A glutamate on the face of a helix is the most distinctive residue of this site on alkylmercury lyase from Streptomyces. In the starting model, it accepts hydrogen bonds from the backbone of an antibody's CDR-H3 loop. Glutamines flank it, and nonpolar side chains lie alongside.

Target sequence: MELVVLAVPDCPNAPAMLQRLEQVLPGSAASVDVRVISSEEEAARYGMHGSPTLLVNGADPFAPPRAAVSVSCRIYRDAGGRAAGAPSVQQLAAALQQARPTGG

The binder is an antibody Fv, which starts as: VH: QVQLVQSGAEVKKPGASVKVSCKASGYTFTDYGMNWVRQATGQGLEWMGWILPKYGFTGYAQKFQGRVTMTRNTSISTAYMELSSLRSEDTAVYYCARARRFFSGEELVYWGQGTTVTVSS VL: QSVLTQPPSVSAAPGQKVTISCSGSSSNIGSYYVSWYQQLPGTAPKLLIYDNNKRPSGIPDRFSGSKSGTSATLGITGLQTGDEADYYCGTSDDSGNEYMVFGGGTKLTVL

Predicted structure:
């Protein structure tokens, strides 16, 4: 499983995403790669849908089907509609579990 | 041996700013989060924020948002905390503390010696 | 007021056992690992317990931690006079994107 966090410089919400990922990853947040995105060209190259973006095996599990490339602050919403700067621990755990290969 | 060595005591007037440094040694500086925690005399610990030195990402406690800036210079393994618009309530010992994990700011395993900042007229 | 509630003080005689509670909510203790810190007079805090119940190297096994629901407990057995200190619980709190919060602290007196 390949995990990449894309964030703009000084993103106030990237730390929250990284911290929450560490809670759901057994034994090693060091397996998470972080890429700092400093231009719209880089955002397009790596598929950033606002900051921060999580890619699981190259795909954003939280993007709507027609998500636009963006360097802007991203809003995440839980099942109750509460806005946040990063997905909850529960949302991250579910996204990682759904991304697991069913056969190798 | 992991060591965190902080800059010396500071005396400031209200409205000024203070910048405390924390020089790390004994580990790869960019591999762990650095936290700042303060403690007024006779009071509890108060988390101020953290920085991921490898990337420069920061997270600040809401109470300090807008007044605190955390930075680092990776070439000299040094973290900085700057607190502006000082008030007498900011009189405290300020600690840097290294996280146990790469990304999280919690579980503070190594602590600096503390820097006393006194804010008085 | 702290979002994590600890008793202000506890006491017991040398050789005895004490527990120190830390009460929180689903947004902190209920979701995140709990750590415990000892602060001897005039010194920086020292990590006693991490990941709810694990001890760093050099911490004797008479210090123990546990977590149930939204509460955590530090246990200290075989009390020694050198255990007189302030004790703090710490964890994350995601209700306001706080990455670390501390309890208010508990002063342990060994009588």

Every structure here is a prediction, and every outcome is computed from the modelled interface rather than measured. Binder residues are marked VH or VL and numbered sequentially along each chain, not by an antibody scheme. Each mutant is made from, and compared with, the best design so far, called the baseline.

We begin with VL Y32D/N97D. VL Y32, in CDR-L1, rests against target Q23 and V89, while VL N97, in CDR-L3, only grazes target R20. Predicted affinity is about the same, and the baseline stays. VL D32 hydrogen-bonds to target Q23, and VL D97 has no lasting contact. The new bond may offset the lost packing, although neither substitution is tested alone.

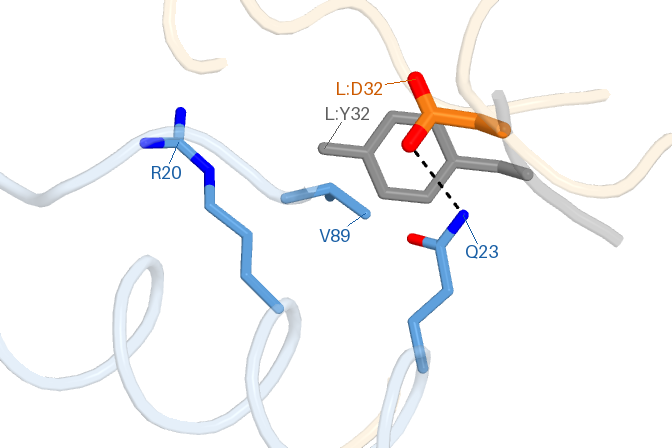
VL Y32D beside target R20, Q23 and V89, with the old side chain gray, the new one orange and target residues blue. Here and below, any dashes link polar atoms that lie close in one sampled model; some don't hold up in repeat predictions, and the text doesn't count them.

VH G59D replaces a CDR-H2 glycine that makes no consistent contact with the target. The result is a large predicted loss. The mutant cannot be placed reliably on the target, so its contacts offer no explanation. Possibly there is no room here for a charged side chain.

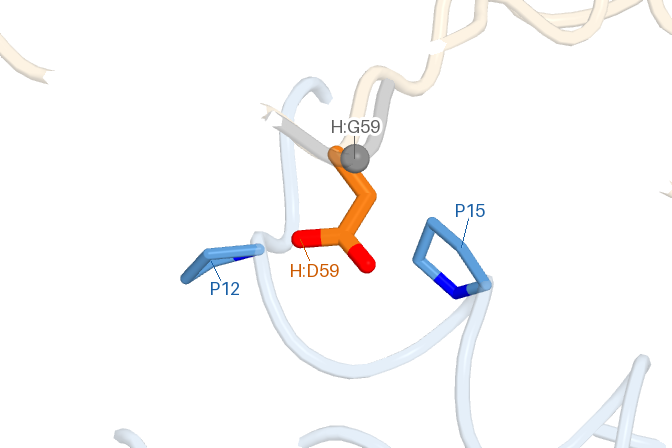
VH G59D laid onto the baseline pose, near target P12 and P15.

VH Y55F removes the hydroxyl from a CDR-H2 tyrosine that lies against target V34. Predicted affinity is lower, and the binding geometry becomes uncertain. Since the ring is retained, the hydroxyl seems to matter, though the baseline shows no hydrogen bond from it to the target.

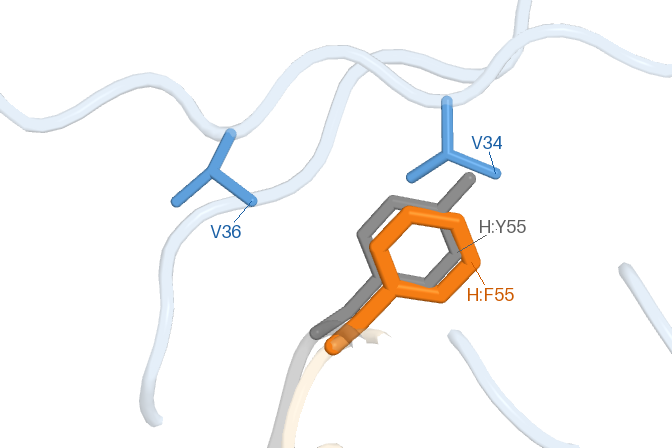
VH Y55F with target V34 and V36.

In CDR-H3, VH F103G removes a ring that sits on target L18, A29 and V32. A large predicted loss follows, with no dependable model of the complex. Glycine probably leaves this nonpolar patch uncovered and may also loosen the loop.

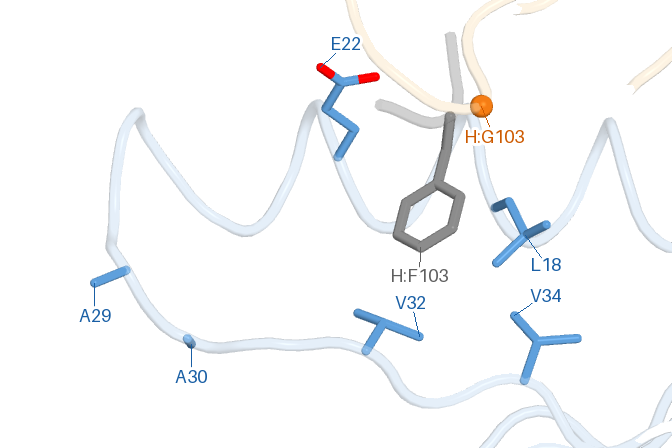
VH F103G with target L18, A29, V32 and their neighbours.

VH R100N/F103T puts threonine in place of the same ring and also replaces a CDR-H3 arginine with no regular target partner. Predicted affinity falls, and the pose is again unresolved. Threonine is plausibly too small and polar for the patch, but the effects of the two substitutions cannot be separated.

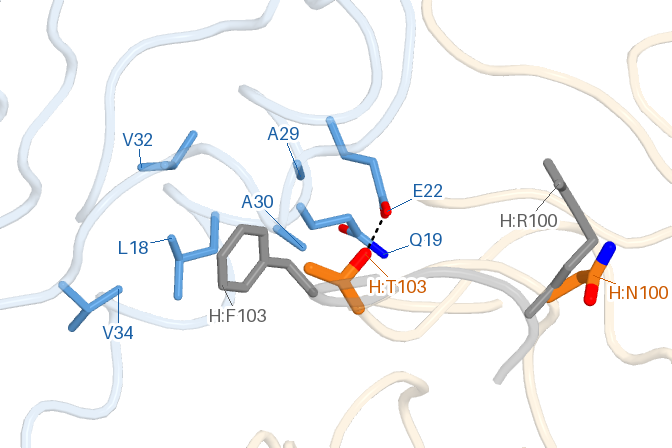
VH R100N/F103T with target L18, Q19, E22, A29 and V32.

VH R101H changes the CDR-H3 arginine that lies along target E22, the glutamate we began with. This gives a predicted loss. No clear pose emerges, but one reading is that a long, positive side chain suits the acidic neighbour better than a short, mostly neutral ring.

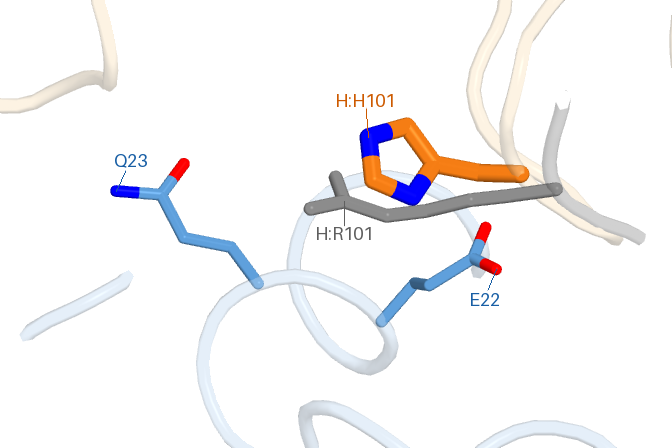
VH R101H beside target E22 and Q23.

VH F103P returns to the ring over target L18, A29 and V32. Predicted affinity is much lower, and the Fv has no trustworthy placement. Proline lacks phenylalanine's reach, restricts the backbone and has no amide hydrogen to donate, any of which could disturb a loop gathered around target E22.

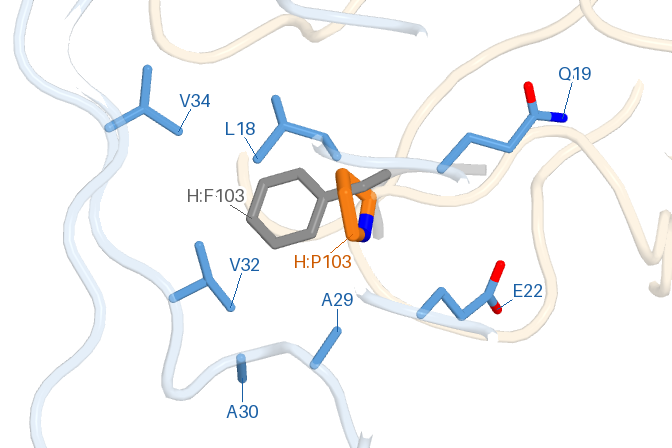
VH F103P with target L18, E22, A29 and V32.

Next door, VH F102L alters a residue that touches target A30 and hydrogen-bonds to target E22 through its backbone. The predicted gain is large, and this mutant becomes the baseline. VH L102 keeps both contacts and adds target A29, while VH R101 gains a hydrogen bond to the backbone of target E22. Leucine may fit these small alanines more closely than phenylalanine does.

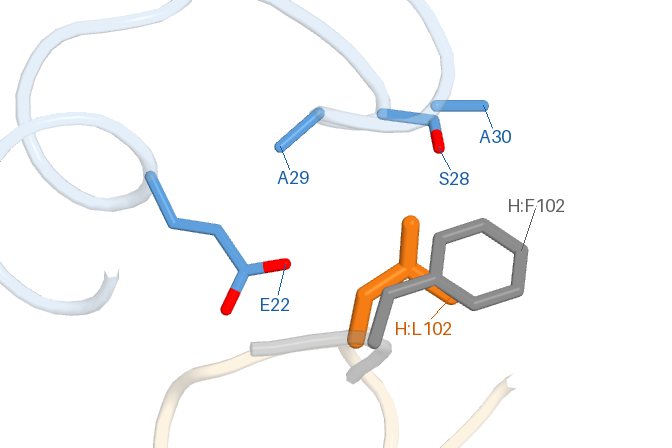
VH F102L with target E22, S28, A29 and A30.

VH W50K exchanges a CDR-H2 tryptophan resting on target P15 for lysine. Predicted affinity is essentially unchanged, so the substitution is not kept. VH K50 hydrogen-bonds to target Q19, and VH L102 loses touch with target A30. A polar contact appears to compensate for the lost packing.

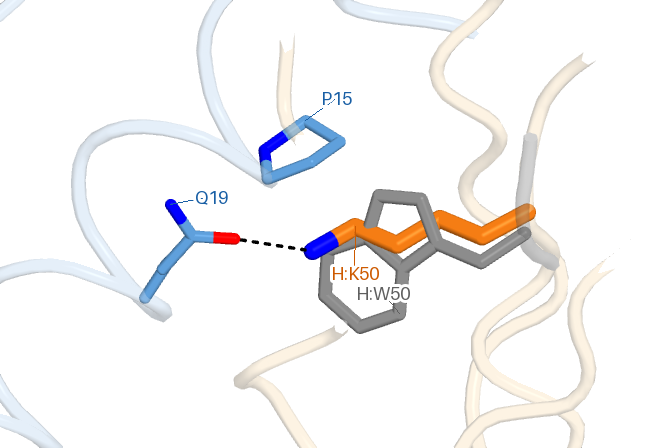
VH W50K with target P15 and Q19.

VH F57H changes a CDR-H2 ring that, in this baseline, meets target D10, A14 and P15. It brings a large predicted loss and leaves the pose in doubt. Histidine is also a flat ring, but its polarity probably suits the alanine and proline surface poorly.

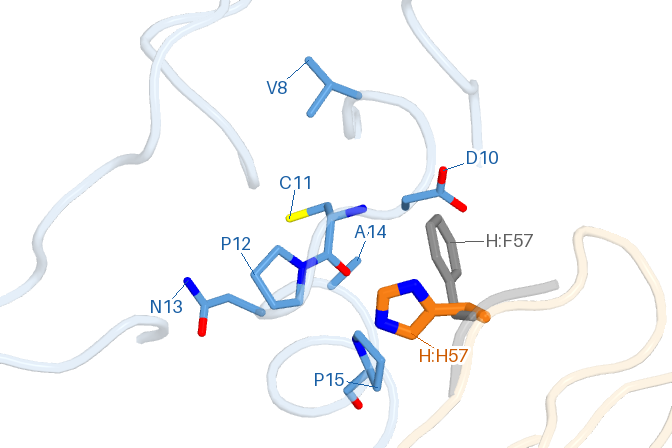
VH F57H laid onto the baseline pose, near target D10, A14 and P15.

VH E107G removes a CDR-H3 glutamate that has no persistent contact with the target. Predicted affinity is higher, and the baseline now carries VH F102L/E107G. The glycine makes no lasting contact either, and VH R101 loses its bond to the backbone of target E22, so the contacts do not explain the gain. Extra loop freedom or less negative charge might contribute.

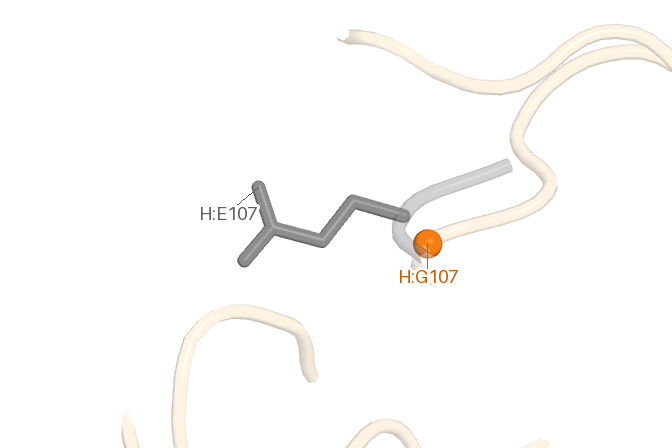
VH E107G, with no target residue close enough to be drawn.

VH W50F shrinks the tryptophan, which now touches both target P15 and Q19. The outcome is a predicted loss. VH F50 reaches only target P15, although VL Y99 picks up packing against target Q19 and VH R101 regains its bond to target E22. Tryptophan and lysine can each reach target Q19 from this position, which may be what phenylalanine lacks.

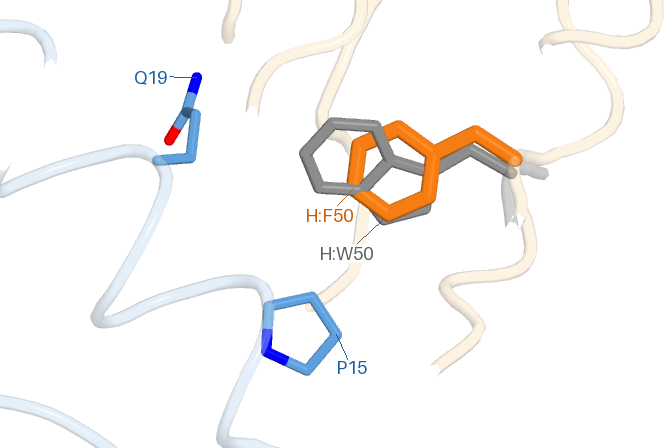
VH W50F with target P15 and Q19.

VH L102Y/F103Y changes neighbours whose backbones both bond to target E22. The leucine contacts target A29 and A30, and the phenylalanine target L18, E22 and A29. Predicted affinity holds about level, and the baseline stands. The backbone bonds survive, and VH Y103 still covers target L18 and E22 while adding a hydrogen bond to the backbone of target V32. The alanine contacts disappear, as does that of VH W50 with target Q19. New hydrogen bonds, including VL Y33 to target Q23, may balance these losses.

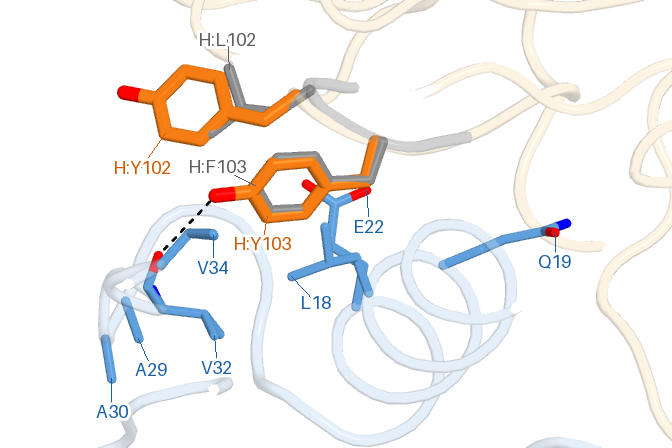
VH L102Y/F103Y with target L18, E22, A29, A30 and V32.

VH S104K lengthens a small CDR-H3 residue whose backbone also bonds to target E22. Predicted affinity drops sharply. VH K104 keeps that bond and lies against the glutamate, but VH L102 loses both its backbone bond to target E22 and its contact with target A30. The bulk of lysine likely distorts the loop, costing more than the opposite charge returns.

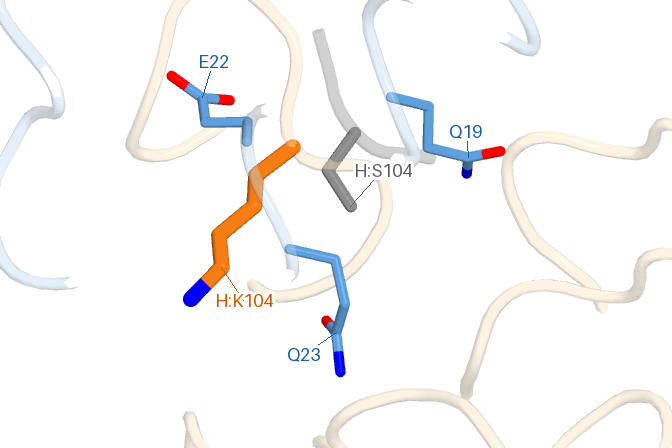
VH S104K with target Q19, E22 and Q23.

VH W50K/F57L replaces two CDR-H2 aromatics, the tryptophan on target P15 and Q19 and the phenylalanine now on target A7, A14 and P15. The pair yields a predicted gain and is carried forward. VH K50 hydrogen-bonds to target Q19, VH L57 contacts target A7, P15 and V36, and VH Y55 also reaches target V36. Lysine alone makes little difference in an earlier baseline, so the leucine's fit against the target strands may contribute, but the gain can be assigned only to the pair.

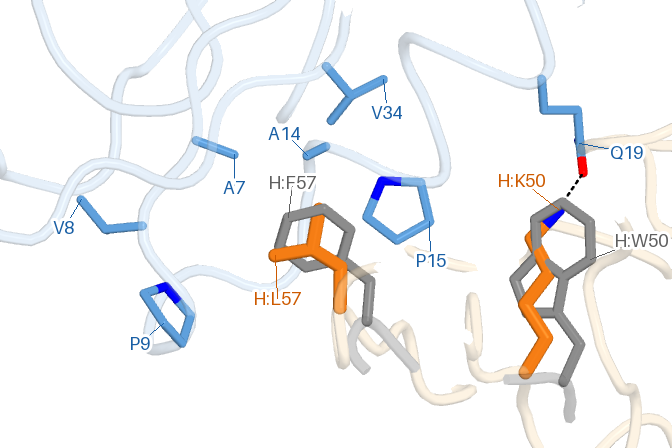
VH W50K/F57L with target A7, A14, P15 and Q19.

The best design overall is therefore VH W50K/F57L/F102L/E107G, with a confidently modelled interface and much higher predicted affinity than the start.

Final sequence: VH: QVQLVQSGAEVKKPGASVKVSCKASGYTFTDYGMNWVRQATGQGLEWMGKILPKYGLTGYAQKFQGRVTMTRNTSISTAYMELSSLRSEDTAVYYCARARRLFSGEGLVYWGQGTTVTVSS VL: QSVLTQPPSVSAAPGQKVTISCSGSSSNIGSYYVSWYQQLPGTAPKLLIYDNNKRPSGIPDRFSGSKSGTSATLGITGLQTGDEADYYCGTSDDSGNEYMVFGGGTKLTVL

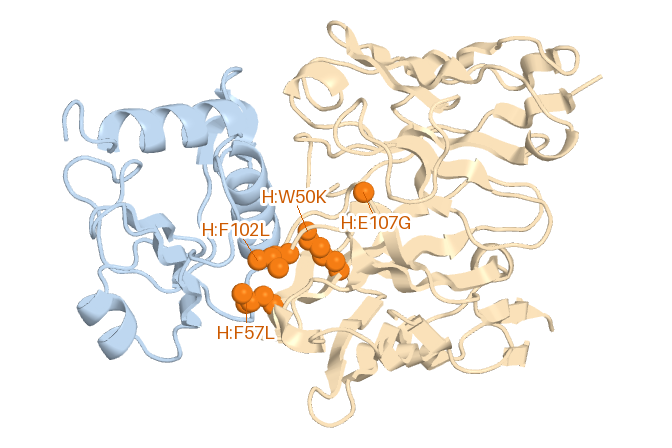
The whole final complex, with the target pale blue, the binder pale orange and side chains that differ from the start as orange spheres.

For this target, the predictions favor a CDR-H3 whose backbone at VH 102 to 104 hydrogen-bonds to target E22. They favor arginine over histidine at VH 101, an aromatic ring at VH 103 to cover target L18, and a small serine at VH 104. Leucine is preferred to phenylalanine at VH 102, though paired tyrosines at VH 102 and 103 are tolerated. Away from direct contact, glycine is preferred to glutamate at VH 107.

In CDR-H2, they favor tyrosine at VH 55 against target V34 and V36, a nonpolar side chain at VH 57 over target A7 and P15, and a residue at VH 50 that can reach target Q19. The unchanged VL completes the modelled interface: VL S92 and Y99 bond to target Q19, VL Y32 and Y33 lie against target Q23, and VL D94 forms a salt bridge with target R20. These VL contacts are largely untested.

The predictions argue against glycine or proline at VH 103, lysine at VH 104, histidine at VH 57, aspartate at VH 59, and phenylalanine at VH 50 or 55. Around target E22, they suggest preserving the loop's backbone hydrogen bonds before adding any complementary charge.